# Design review: a nanobody against Kole_1919

The target was the UPF0102 protein Kole_1919 from Thermotogota.

Target sequence: MDDMSLKKGKEFEERASKFLKKQGYKILARNVRYSFGELDIVARKGKTLVFVEVKGGNPDFPPRMRVDRAKLRRLELAAYKYIKDFSPKFEESRLDVIEVLSNGEINHLKGVGRW

Starting nanobody, numbered sequentially along the chain: QVQLVESGGGSAQPGGSLRLSCAVSGSSFKRLPAGWFRQAPGKQRELVARIFSNDADINYADSVKGRFTISRDNGWNTVYLQSNSLKPEDSAVYYCNVMRRRGDFIIIRQYWGQGTQVTVSS

Co-folded model of the target and the binder:
């Protein structure tokens, strides 16, 4: 990954974090990395613990609602490890996706997954 | 709906033992993280012990290591806390906890029992 890709990813995550704070979320952690997976943002609103995946998007394409199965498995492992390590207060958790579009818009897709 | 019922609490003298049990109904908790938390008056609820889906993956609070043992019987949906060498500071309401996954991977819901009182004489 080149330096420009890293800077764009960091910018997207920063914008997502600011957006979440404005929506009443408390940011618990960012860039939680393990050998087997990683979490972009861990947040909480009320009794809900929210794992947030941040993606860049293009307004010419529909927002992506799915995370592929391999990515979901890595996210699950990282989520359990985070909960084990930090014992965050929550009653339920969920996965959200935040798309940061090239035109500056932010799409917050709550509760992403197959139900 | 998952329901959890604790039992085995009571009074003990320092150095004594109690075995806490938590019966889980409404779902099998096999391969689900399960644990015990406690809350003393005026304090926040704290982790005592948690056993994860891999039964070899266990966390204990530092204050109970070597004295308490968490285990479970997946055939009877029961989690246990063997509490040895009890101290007055172990006095608290003890709560059983299970984390259950719903649907695809990441939806995790925590379930709590009503609590069982453990009182260790000073």
């Amino acid at each position: 990954m080149d330096d420009m890709s890293l800077k764009k990813g960091k910018e997207f995550e920063e914008r997502a974090s600011k957006f979440l704070k404005k929506q009443g979320y408390k940011i618990l952690a960012r860039n939680v990395r393990y050998s087997f997976g990683e979490l972009d943002i861990v947040a909480r609103k009320g009794k809900t613990l929210v794992f947030v995946e941040v993606k860049g998007g293009n307004p010419d394409f529909p927002p992506r609602m799915r995370v592929d199965r391999a990515k979901l498995r890595r996210l699950e492992l990282a989520a359990y490890k985070y909960i084990k390590d930090f014992s965050p207060k929550f009653e339920e958790s969920r996965l959200d996706v935040i798309e940061v579009l090239s035109n500056g818009e932010i799409n917050h897709l709550k509760g992403v997954g197959r139900w | 709906q998952v329901q959890l019922v604790e039992s085995g609490g009571g009074s003990a003298q320092p150095g004594g033992s109690l075995r806490l049990s938590c019966a889980v109904s409404g779902s099998s908790f096999k391969r689900l993280p399960a644990g015990w938390f406690r809350q003393a008056p005026g304090k926040q609820r704290e982790l005592v012990a948690r056993i994860f889906s891999n039964d070899a993956d266990i966390n204990y609070a530092d204050s109970v290591k070597g004295r308490f043992t968490i285990s479970r019987d997946n055939g009877w949906n029961t989690v246990y806390l063997q509490s040895n060498s009890l101290k007055p500071e172990d006095s608290a309401v003890y709560y059983c906890n299970v984390m259950r996954r719903r649907g695809d991977f990441i939806i995790i819901r925590q379930y709590w029992g009503q609590g069982t009182q453990v009182t260790v004489s000073s």

Every structure and every effect on binding described here came from computation, not from experiment.

## Trial 1: F52V + D104S + I106T

The F52V + D104S + I106T variant was predicted to be a far weaker binder than the starting design, which remained the reference. Originally, binder F52 in CDR2 lay against target K84, while in CDR3, D104 hydrogen-bonded to the backbone of target R114 and I106 nestled against target L75, E76 and L95. The variant could not be placed reliably, so lost nonpolar contact at 52 and 106 was only a possible explanation.

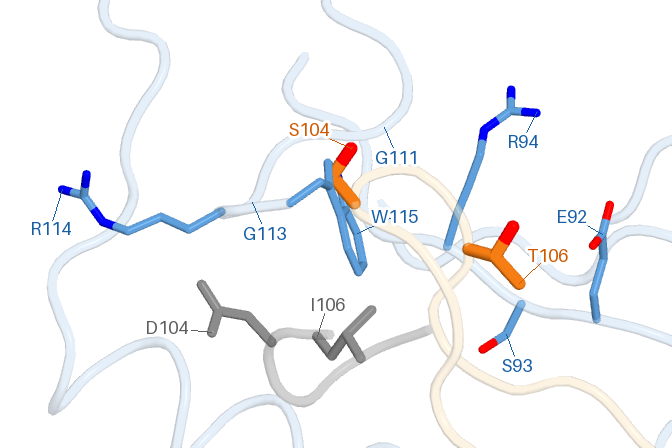
I106T and D104S overlaid on the reference pose near target S93, R94 and R114, with old side chains gray, new ones orange and target residues blue. Throughout, dashed lines are the polar contacts of just the one model drawn; a bond that most other predictions lack is treated as absent in the text.

## Trial 2: R101K + I108L

The predicted effect of R101K + I108L was that binding got neither stronger nor weaker, and the reference stood. In CDR3, K101 kept the salt bridge to target E76 without arginine's close approach to the like-charged target R73. Binder L108 retained backbone hydrogen bonding with target S93 and contact with Y80, but lost F90. Both changes may have been tolerated, or small effects may have cancelled.

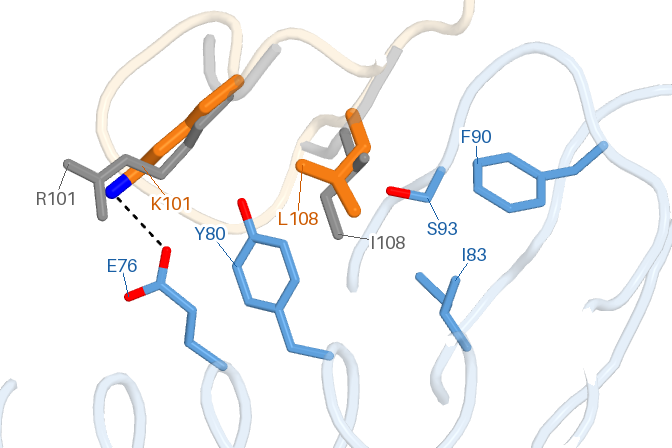
I108L and R101K with target E76, Y80, F90 and S93.

## Trial 3: F52W + N54M

For the F52W + N54M variant, the modelled interface bound better, and both CDR2 changes were carried forward. Where F52 had touched target K84, W52 also covered I83 on the same helix, although binder N59 lost its contact with K84. Neither residue at binder position 54 made a lasting contact. The broader ring was the likelier source of the gain, but it was not tested alone.

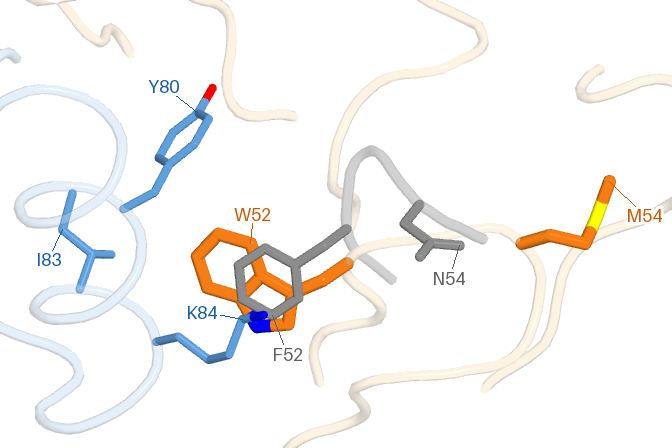
F52W and N54M with target Y80, I83 and K84.

## Trial 4: I106H + I107L + Q110M

The I106H + I107L + Q110M variant was predicted to be a weaker binder than the reference and was dropped. The pose shifted: H106 hydrogen-bonded to target E92 instead of lying against L75, E76 and L95, while binder L107 met target F51 and E76 and paired with the S93 backbone. Binder M110 lacked glutamine's backbone pairing with target E91. Polar histidine may have suited the largely nonpolar site poorly, displacing CDR3 along the target strand.

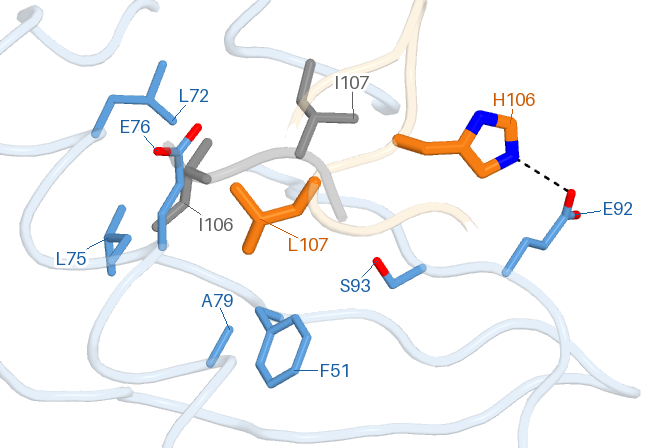
I106H and I107L near target F51, E76, E92 and S93, with the old binder overlaid on the new pose.

## Trial 5: I106L + I107D + Q110L

The expected effect of I106L + I107D + Q110L was that binding got stronger, making this the new reference. Binder L106 kept target L75 and E76, exchanged L95 for F51 and A79, and added backbone pairing with R94. Binder I107 had only grazed target S93, whereas D107 formed a salt bridge with target R114. Binder L110 lay against target F90 and E91, preserving the backbone pairing with E91. Nonpolar fit and charge pairing could both have contributed.

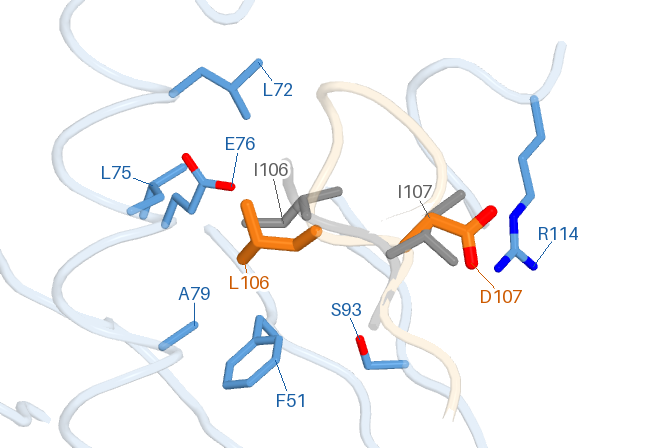
I106L and I107D with target F51, L75, A79 and R114.

## Trial 6: R101Y + R102Y + I108L

For the R101Y + R102Y + I108L variant, the modelled interface bound far worse, and nothing was kept. Binder R101 had formed a salt bridge with target E76, while Y101 merely brushed target Y80. Binder Y102 removed a positive charge near target R114 but found no stable partner, and binder L108 traded target Y80 for F90. Losing the salt bridge may have hurt in this setting, though binder M99 and F105 also lost contacts.

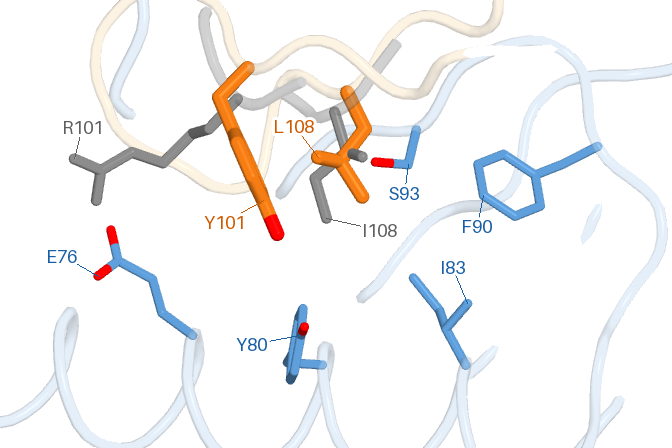
I108L and R101Y with target E76, Y80, F90 and S93.

## Trial 7: P33A + F105L + I108L

The P33A + F105L + I108L variant was predicted to be a stronger binder than the reference and replaced it. Binder position 33, in CDR1, had no steady contact before or after. Binder L105 kept target L72 but released V112 and G113, while binder L108 still engaged target Y80 and S93. Elsewhere, binder L32 reached target Y80 and binder D55 formed a salt bridge with target K84. The benefit may therefore have come indirectly, through a resettling of the loops.

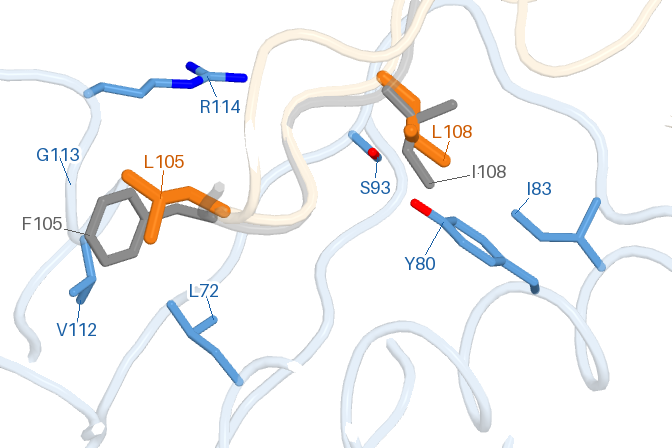
I108L and F105L with target L72, Y80, S93 and V112.

## Trial 8: G103D + L110A

The computed effect of G103D + L110A was that binding got weaker, so the reference stayed. Binder position 103 in CDR3 had no consistent partner as either residue. Binder A110 still touched target F90 and E91, but framework W112 lost its hydrogen bond to E91. Alanine probably covered this target loop less fully than leucine, although replacing a flexible glycine could also have strained CDR3.

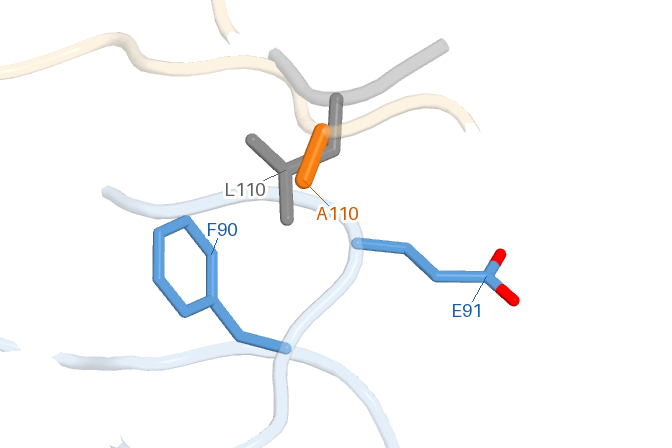
L110A with target F90 and E91.

## Trial 9: A34L + D104S

For the A34L + D104S variant, the interface was predicted to bind better, and both changes entered the reference. Binder position 34 in CDR1 made no lasting contact either way. Binder D104 had only skimmed target E76, whereas S104 settled against it and the binder L105 backbone hydrogen-bonded to it. Binder D55 also gained a hydrogen bond to target Y80, while binder R101 lost its salt bridge. Removing a negative charge beside E76 plausibly helped, though an indirect effect of L34 could not be excluded.

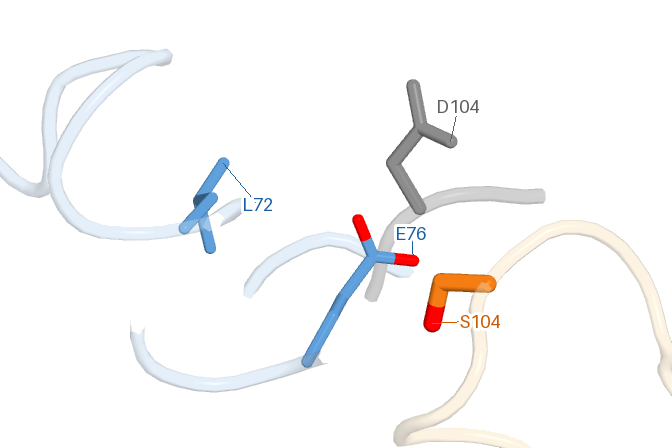
D104S with target L72 and E76.

## Trial 10: S104N + L108Q

The S104N + L108Q variant was predicted to be a weaker binder than the reference and was set aside. Binder N104 stayed against target E76 and added a hydrogen bond to the G113 backbone. Binder Q108 preserved the backbone pairing with target S93 but lost leucine's contact with F90. This suggested that position 108 needed a nonpolar side chain as well as its backbone bonding.

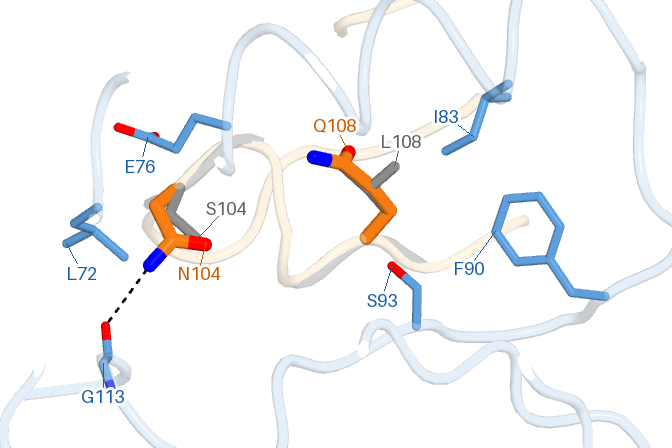
L108Q and S104N with target E76, F90, S93 and G113.

## Trial 11: L108G + R109N

The predicted effect of L108G + R109N was that binding got much weaker, and neither change was adopted. In the reference, binder L108 rested on target F90 and paired with S93, while binder R109 formed a salt bridge with target E92. No dependable pose emerged for the variant. It presumably suffered from losing a nonpolar anchor and a charge pair together, and glycine may also have loosened the strand.

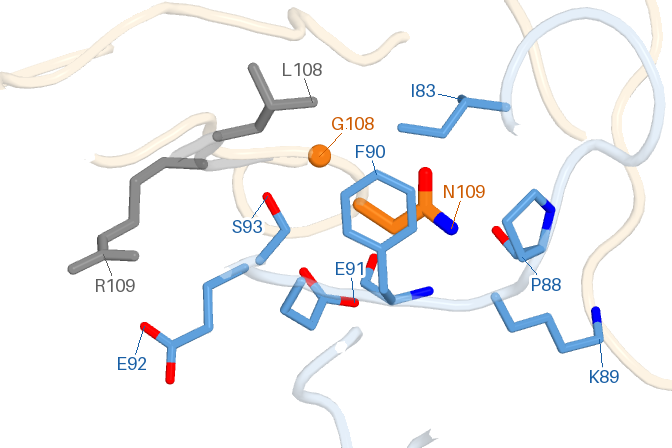
L108G and R109N overlaid on the reference pose near target F90, E92 and S93.

## Trial 12: S104M + R109E

For the S104M + R109E variant, the computed interface bound worse, leaving the reference in place. Binder E109 put a negative charge beside target E92, where arginine had made a salt bridge. Binder M104 gave up serine's contact with target E76, and the hydrogen bond from the binder L105 backbone to E76 also disappeared. Repulsion and a looser hold on the helix were both plausible causes.

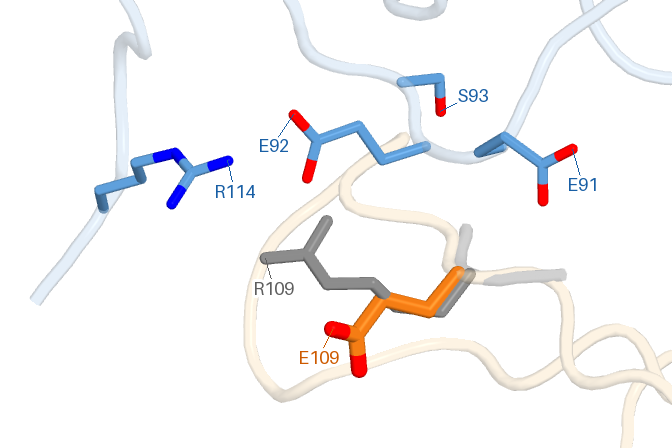
R109E with target E91, E92, S93 and R114.

## Trial 13: M54L + R109W + L110G

The M54L + R109W + L110G variant was predicted to be a far weaker binder than the reference and was discarded. Binder M54 by now touched target Y80, and L54 did likewise. Binder W109 lost the salt bridge and scarcely reached target E91 and E92. Binder G110 kept its backbone pairing but no longer covered target F90 and E91, and framework W112 let go of E91. The damage thus seemed concentrated around binder positions 109 and 110.

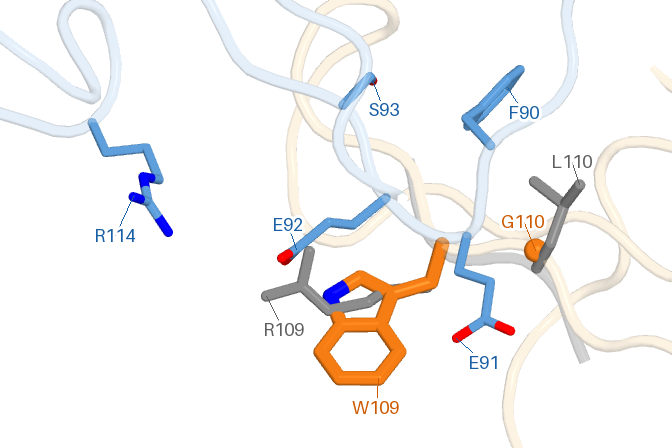
L110G and R109W with target F90, E91 and E92.

## Trial 14: L108S + R109D + L110D

The expected effect of L108S + R109D + L110D was that binding got much weaker, so the reference was retained. The binder's leucines had both touched target F90, with R109 between them paired to target E92. The variant's placement was too uncertain to assign contacts. Chemically, it removed nonpolar cover from F90 and would have brought aspartates toward target E91 and E92, a probable source of repulsion.

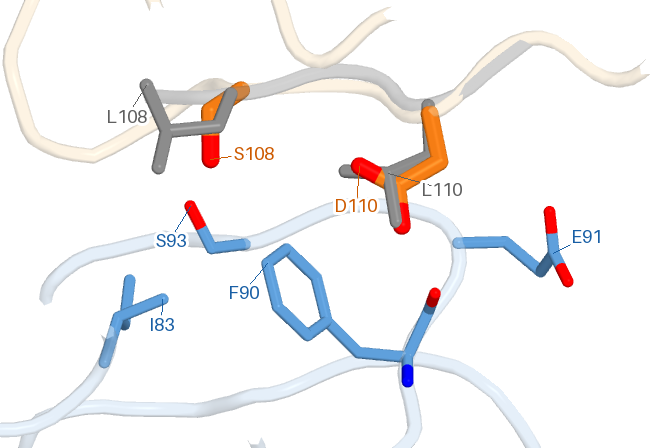
L108S and L110D overlaid on the reference pose near target I83, F90, E91 and S93.

## Trial 15: R50T + M54A + L110I

For the R50T + M54A + L110I variant, the interface was predicted to bind far worse, and the changes were dropped. Beforehand, binder R50 in CDR2 had only grazed target I83, binder M54 had rested on target Y80, and binder L110 on target F90 and E91. The variant gave no trustworthy pose. Shortening residue 54 or branching residue 110 near the backbone may have mattered, but the old contacts did not explain so large a loss.

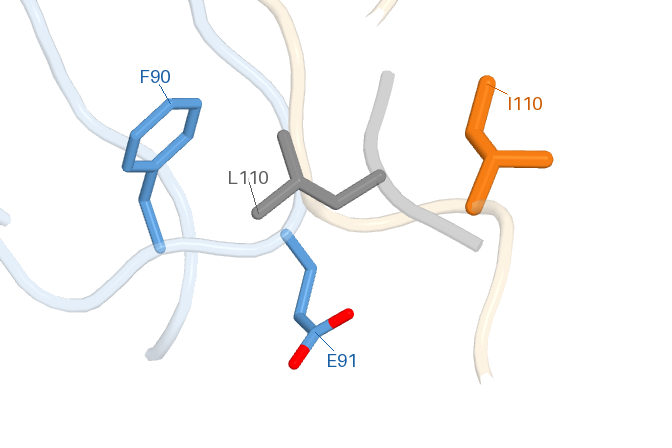
L110I overlaid on the reference pose near target F90 and E91.

## Trial 16: W52M + L106S + R109K

The W52M + L106S + R109K variant was predicted to be a much weaker binder than the reference and was not kept. Binder W52 had spanned target Y80, I83 and K84, and binder L106 had sat among target F51, L75, E76 and L95. With no reliable pose, the cause remained an inference. Lysine could in principle have preserved the salt bridge to target E92, making the lost ring and the small, polar S106 the likelier culprits.

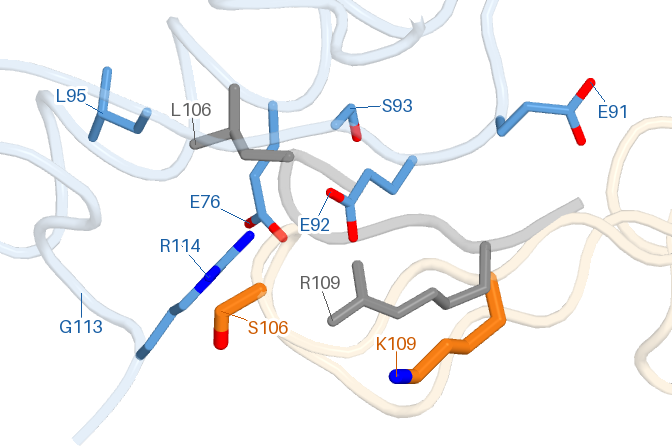
L106S and R109K overlaid on the reference pose near target E76, E92 and L95.

## The best design and what the target wants

The best design came from trial 9 and was predicted to bind far better than the start, with a confidently modelled interface. It carried P33A + A34L + F52W + N54M + D104S + F105L + I106L + I107D + I108L + Q110L.

Final sequence: QVQLVESGGGSAQPGGSLRLSCAVSGSSFKRLALGWFRQAPGKQRELVARIWSMDADINYADSVKGRFTISRDNGWNTVYLQSNSLKPEDSAVYYCNVMRRRGSLLDLRLYWGQGTQVTVSS

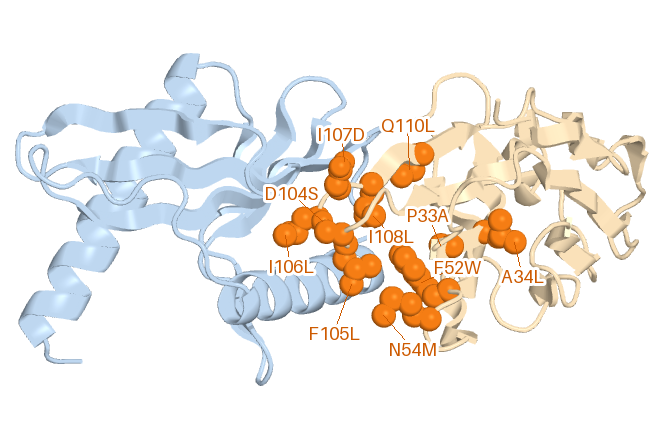
The whole final complex, with the target pale blue, the binder pale orange and side chains that differ from the start as orange spheres.

The predictions favored a CDR3 whose backbone paired with target E91, S93 and R94 and whose side chains alternated between nonpolar and charged. Leucine suited binder position 106, against target F51, L75 and L95, and positions 108 and 110, against target F90. Between them, binder D107 matched target R114 and binder R109 matched target E92. Along the target helix, the models favored a broad aromatic at binder position 52 over Y80, I83 and K84, aspartates at 55 and 57 beside K84, and a small neutral residue at 104 beside E76.

Because changes always came in groups, these preferences remained inferences: I108L and D104S each appeared in both improved and much poorer variants. Overall, the predictions argued against polar residues at binder positions 106 and 108, very small ones at 108 and 110, giving up arginine at 109, and acidic side chains facing target E91 and E92.